Interviewer: The target is a DUF2258 domain-containing protein.

Target sequence: MPTLSTGLIIAGAYADKLRRTLFAQLSDRVKSGEIDSKEVARAAAEVNQLLFNIIVEDLKMNKGDVVRVRVDYEIEGSQIKWNYSTLQLEAFKRIDDNQVMDVVKKRIQELG

Starting minibinder: GEEEEEEEEMREIMEYELEYNVKFLKKKKNDPKKYRKILLMILDFVENHPELKDLFIRRFLEQ

A model of the two together, with the target as the first chain:
Amino acid sequence: MPTLSTGLIIAGAYADKLRRTLFAQLSDRVKSGEIDSKEVARAAAEVNQLLFNIIVEDLKMNKGDVVRVRVDYEIEGSQIKWNYSTLQLEAFKRIDDNQVMDVVKKRIQELG
Amino acid sequence: GEEEEEEEEMREIMEYELEYNVKFLKKKKNDPKKYRKILLMILDFVENHPELKDLFIRRFLEQ
Repeated sequence: MPTLSTGLIIAGAYADKLRRTLFAQLSDRVKSGEIDSKEVARAAAEVNQLLFNIIVEDLKMNKGDVVRVRVDYEIEGSQIKWNYSTLQLEAFKRIDDNQVMDVVKKRIQELG
Repeated sequence: GEEEEEEEEMREIMEYELEYNVKFLKKKKNDPKKYRKILLMILDFVENHPELKDLFIRRFLEQ
């Protein structure tokens, strides 16, 4: 059962990374005609809509935050079927840049 | 070469994904909460891929 993983990625880019990873994993089958590119697009649309509802709407993550998505899928005939029971999402909120830089500047000033 | 073919196929996949999402958006026209969420998703997609803006407009305006 193949696994799609985005790795750690900027949360605003989750959909692009997922689509690109899925196509890369299936590109030989698409080129041979075993899987229609419309089916790849349909599968990507399905899971990316679910992830938008989770990442953007439910978790209200900022685009500069970080996520990792992992999910298994099967190819049955010429169709992609997500195994959502395997869906794993890791979510990481970015510390505010101004807050971080204030701490950095304070420590640098202590060196003077 | 092979890189141009893959970029062309990726472009086709993005176009099909956009078309699928617009079709789904229209199915939710009587559910304002879901309609708004799907529309925001599509607008974010188009913002990241402005070359697909004309396709979005065309599909959105179709009956």

Designer: Every structure and binding outcome here is computed, and none is measured.

Interviewer: What does E6Q/D44E do for the binder?

Designer: It is expected to leave affinity about the same. Q6 gives up a salt bridge to target K31, while E44 keeps the one to target K63. The starting design remains the current lead.

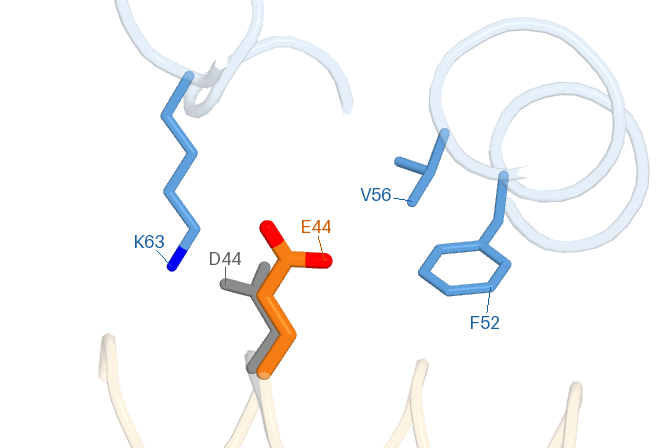
D44E near target F52, V56 and K63, with the old side chain gray, the new one orange and target residues blue. Here and below, any dashes link polar atoms that lie close in one sampled model; the text goes by what most predictions agree on, which may be fewer bonds.

Interviewer: What about E17D/N21R?

Designer: That step is expected to reduce affinity sharply. Binder E17 forms a salt bridge with target R19, hydrogen-bonds to target N48 and rests against target A44 and A45. Aspartate may be too short to do this, or arginine may crowd target A45, which binder N21 only grazes. The variant cannot be placed reliably, so both are guesses.

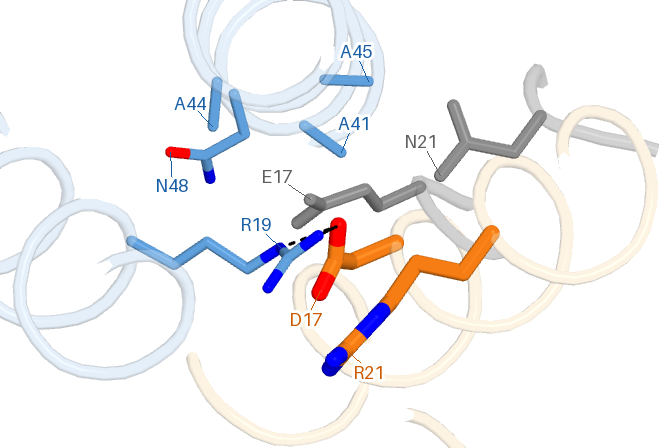
E17D/N21R with target R19, A44, A45 and N48.

Interviewer: And N48D in the binder?

Designer: No real change in affinity is expected. The asparagine brushes target G12, whereas aspartate forms a salt bridge with target K63. That lysine already pairs with binder D44 and E47, so another acid may add little.

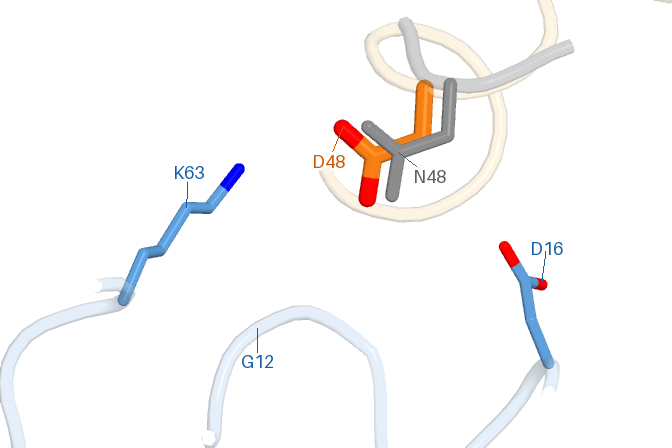
N48D beside target G12, D16 and K63.

Interviewer: How does I13T/E17K fare?

Designer: Expected affinity falls steeply, and no dependable binding arrangement emerges. Binder I13 nestles among target R19, F23, V40 and A41, where threonine would offer less hydrophobic surface. Lysine at 17 would put a positive charge beside target R19. Either swap could be responsible.

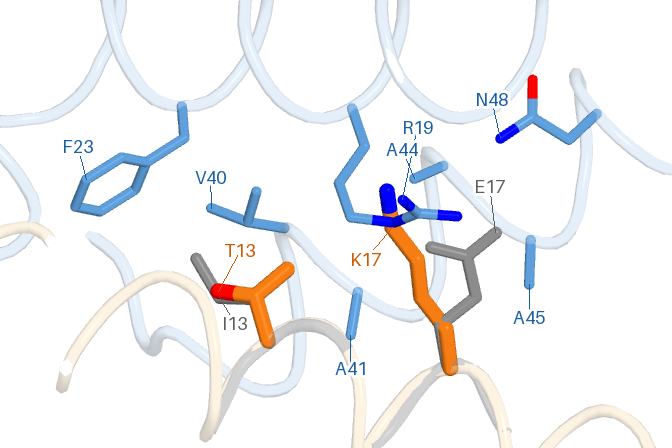
I13T/E17K laid onto the earlier design's pose, with target R19, F23, V40 and N48.

Interviewer: What happens with G1N?

Designer: Predicted affinity holds steady. Neither residue makes lasting contact with the target from this end of the chain.

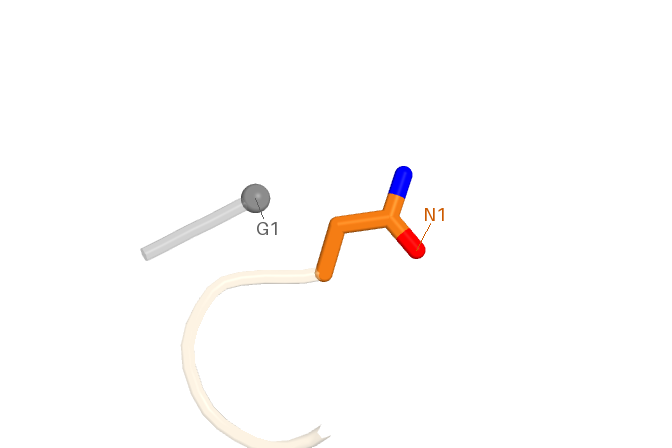
G1N, with no target residue close enough to draw.

Interviewer: And E2V/E47R?

Designer: The pair is expected to make little difference to affinity. Binder position 2 loses its salt bridge to target K31, and position 47 its bridge to target K63. Neither replacement finds a steady partner, suggesting those bridges are dispensable, as solvent-exposed ones often are.

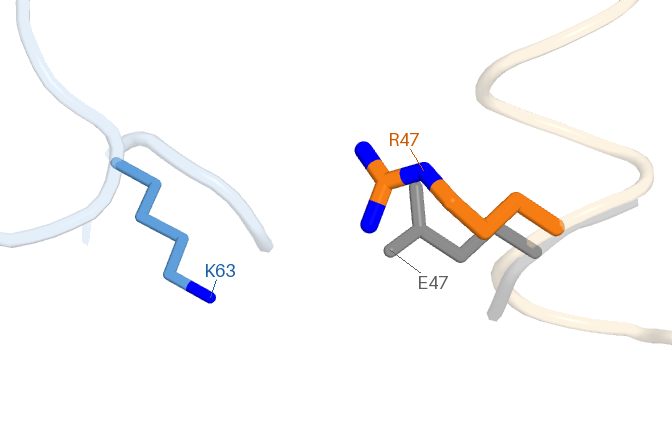
E47R with target K63.

Interviewer: What comes of F24W/L40M?

Designer: Affinity is expected to stay roughly level. Binder position 24 still leans on target Q49, and position 40 on target F52, so the new side chains seem to do the old jobs. No swap has been kept so far.

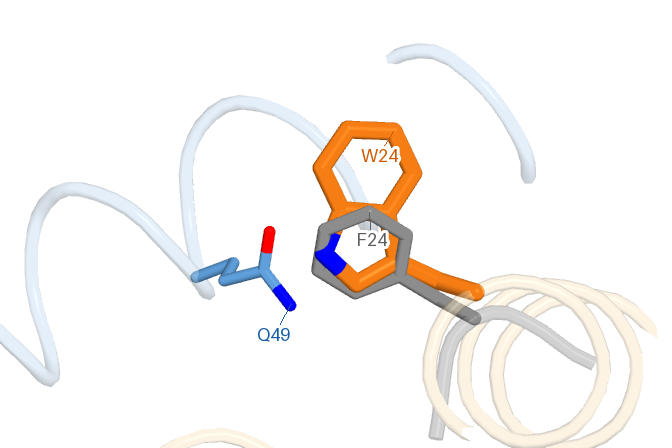
F24W next to target Q49.

Interviewer: What about E9I?

Designer: This swap is expected to enhance affinity. On the binder's first helix, E9 lies against target F23. Isoleucine keeps that contact and also reaches target V30. A hydrophobic side chain probably suits these nonpolar neighbours better than a charged one, which is costly to shield from water. The E9I design becomes the current lead.

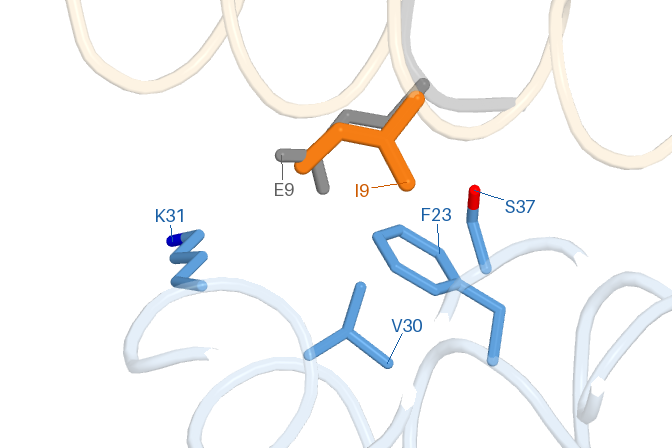
E9I among target F23, V30, K31 and S37.

Interviewer: From there, what does I9V/D44E do?

Designer: It is expected to reduce affinity. Valine, a carbon smaller, still touches target F23 but no longer reaches target V30. Binder E44 retains the bridge to target K63 and was part of a neutral step earlier, so I9V is the likelier cause.

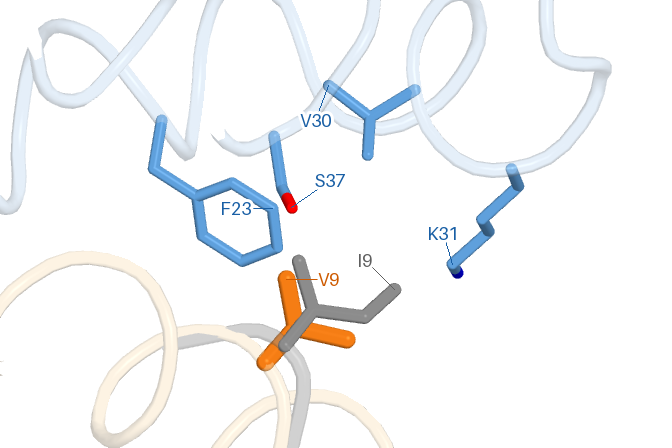
I9V with target F23, V30, K31 and S37.

Interviewer: And I13L/Y16D?

Designer: A large reduction in affinity is expected. Leucine keeps most of isoleucine's neighbours but loses target R19. Binder Y16 lies against target K38 and A41, and aspartate trades that packing for a salt bridge to the lysine. Binder E2 and E6 also lose contacts. A charge pair may be a poor substitute for the ring's broad surface, though this step cannot separate the swaps.

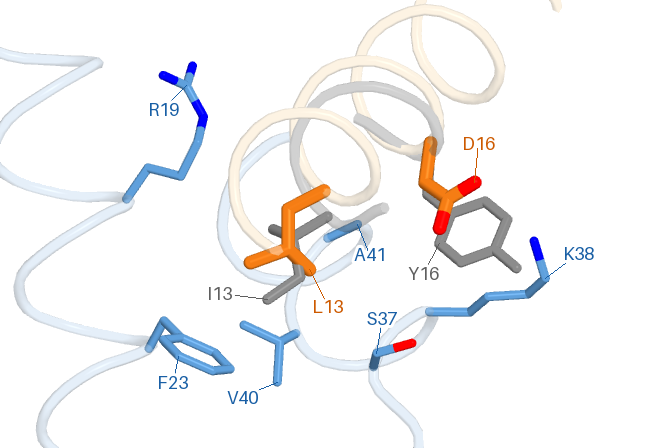
I13L/Y16D with target R19, F23, K38 and A41.

Interviewer: How about Y20N?

Designer: That is expected to reduce affinity. The binder's tyrosine covers target A41 and R42, while asparagine only skims them and target A45. Binder I9 also slips away from target V30. The small polar side chain apparently leaves this stretch underfilled.

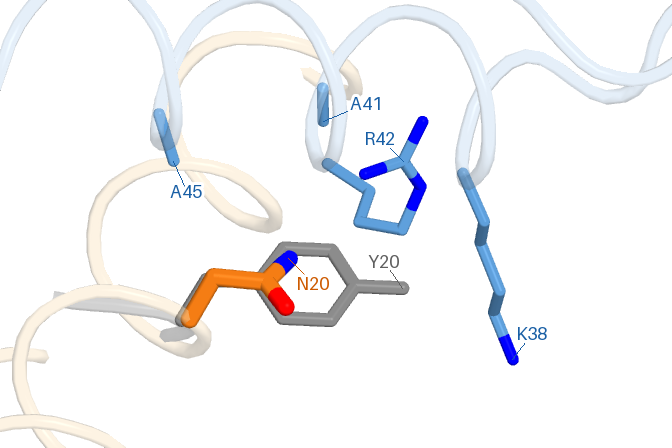
Y20N facing target A41, R42 and A45.

Interviewer: What does E5W/I13Y give?

Designer: Greatly reduced affinity is the prediction, with no trustworthy placement on the target. Binder E5 hardly meets target K31, whereas I13 is enclosed by target R19, F23, S37, V40 and A41. Tyrosine overfilling that space is plausible, but the tryptophan cannot be cleared.

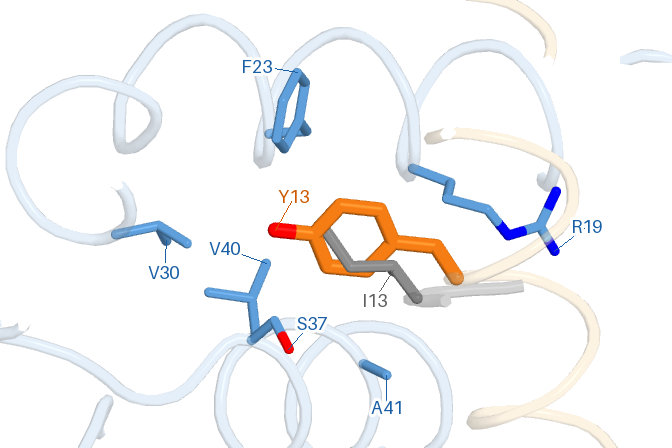
I13Y amid target R19, F23, S37, V40 and A41.

Interviewer: And E6Y/D44E?

Designer: Together they are expected to reduce affinity. Binder Y6 stays against target F23, but positions 6 and 2 both lose their bridges to target K31. Binder E44 now only grazes target G12, F52 and K63. Earlier steps shed K31 bridges harmlessly, so the cost may lie in loosening both helices at once.

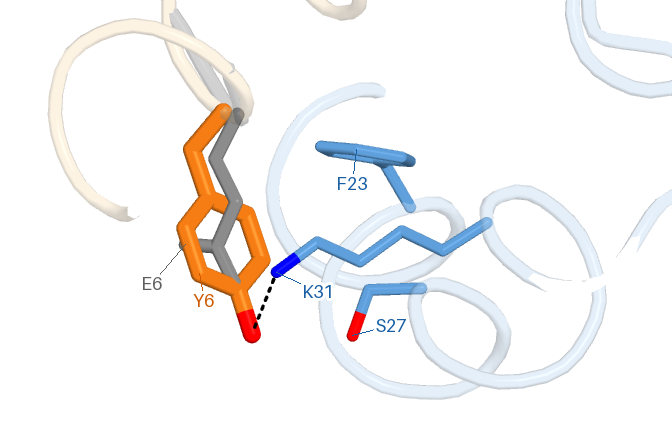
E6Y near target F23, S27 and K31.

Interviewer: What about I13L/M41N?

Designer: This step is expected to enhance affinity. On the binder's second helix, N41 keeps methionine's contacts with target Q49 and F52 and adds a hydrogen bond to that glutamine, as amides readily can. Binder L13 sits against target R19, F23 and S37, though no longer V40 or A41. Binder E6 and E7 gain salt bridges to target R20, while some contacts with target K31 and F23 go.

Neither swap can take sole credit, but leucine's acceptability here points toward Y16D as the earlier problem. Both join E9I in the current lead.

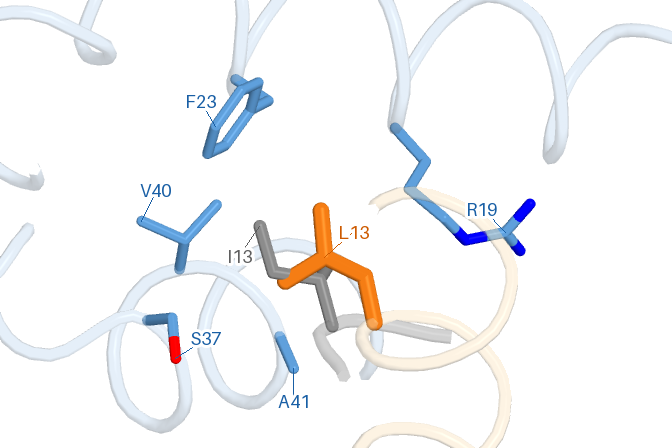
I13L with target R19, F23, S37, V40 and A41.

Interviewer: How does E17W/H49T turn out?

Designer: It is expected to reduce affinity severely, and the bound position becomes uncertain. Tryptophan cannot replace glutamate's salt bridge to target R19, and threonine may lose the hydrogen bond from binder loop residue H49 to target D16. Every step replacing E17 has fared very badly, which suggests an anchor, although each carried a second swap.

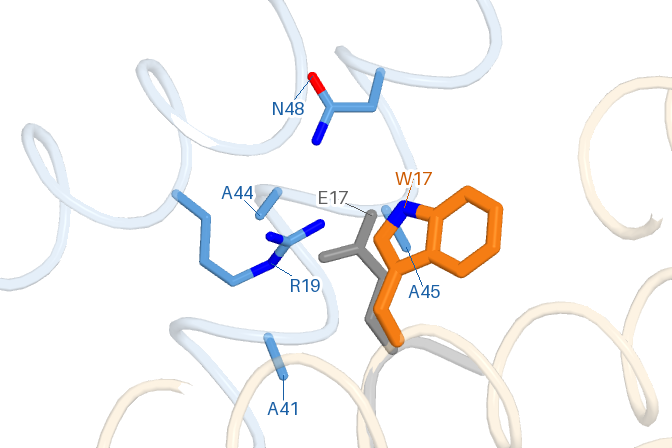
E17W laid onto the earlier design's pose, with target R19, A44, A45 and N48.

Interviewer: And G1N on the current lead?

Designer: Expected affinity is essentially unchanged. The position still has no stable partner on the target, and glycine stays.

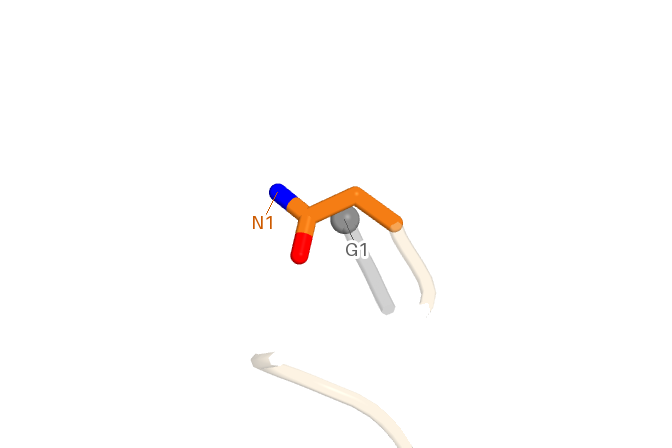
G1N, with no target residue within drawing range.

Interviewer: What does K37L/D44M do?

Designer: These second-helix swaps are expected to enhance affinity. Binder L37 keeps the backbone hydrogen bond to target Q49 and exchanges a salt bridge with target E57 for packing against target N53 and E57. Binder M44 gives up the bridge to target K63, stays on target F52 and reaches target Y14.

Binder E6 also loses its bridge to target R20, and binder N48 its hydrogen bond to target K63. Nonpolar packing, such as flexible methionine against aromatic rings, seems to outweigh these losses, though neither swap is isolated. Both are kept.

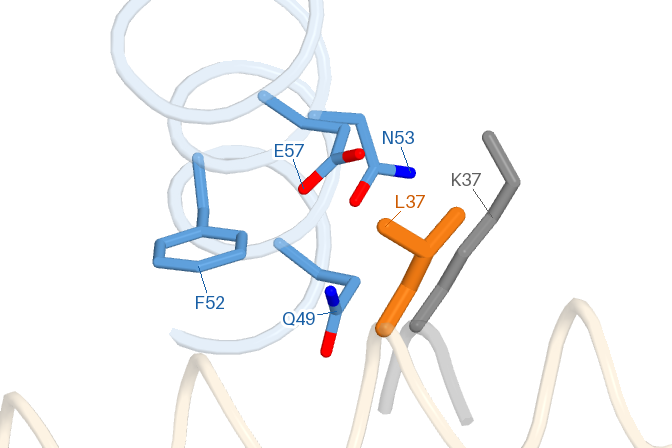
K37L beside target Q49, F52, N53 and E57.

Interviewer: Which design is best overall?

Designer: The one carrying E9I/I13L/K37L/M41N/D44M. That combination is expected to enhance affinity greatly over the start, and its interface is predicted with confidence.

Final sequence: GEEEEEEEIMRELMEYELEYNVKFLKKKKNDPKKYRLILLNILMFVENHPELKDLFIRRFLEQ

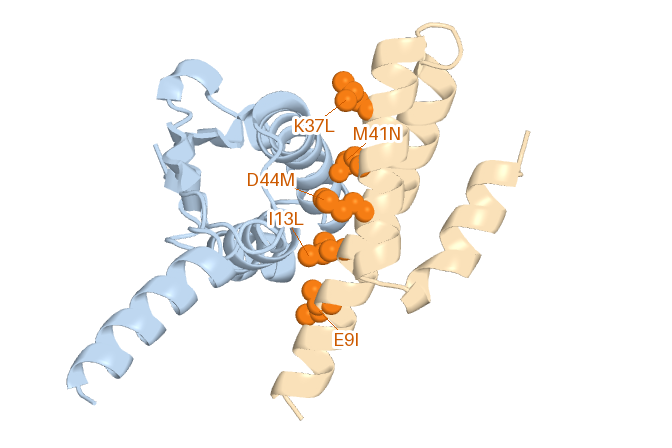
The whole final complex, with the target pale blue, the binder pale orange and side chains that differ from the start as orange spheres.

Interviewer: So what does this target want from a binder?

Designer: On the binder's first helix, the predictions favor hydrophobic side chains around target F23: isoleucine at 9, leucine or isoleucine at 13, and the unvaried M10. They favor tyrosines at 16 and 20 along the target helix from S37 to A45, and glutamate at 17 to reach target R19 and N48.

On the second helix, they favor asparagine at 41 for target Q49, leucine at 37 against target N53 and E57, and methionine at 44 against target Y14 and F52, although each arrived in a pair.

They argue against replacing binder E17, shrinking positions 9, 16 or 20, or putting a small polar or bulky aromatic residue at 13, mostly on evidence from paired swaps. Adding or removing outlying salt bridges to target K31 and K63 appears to matter little by itself.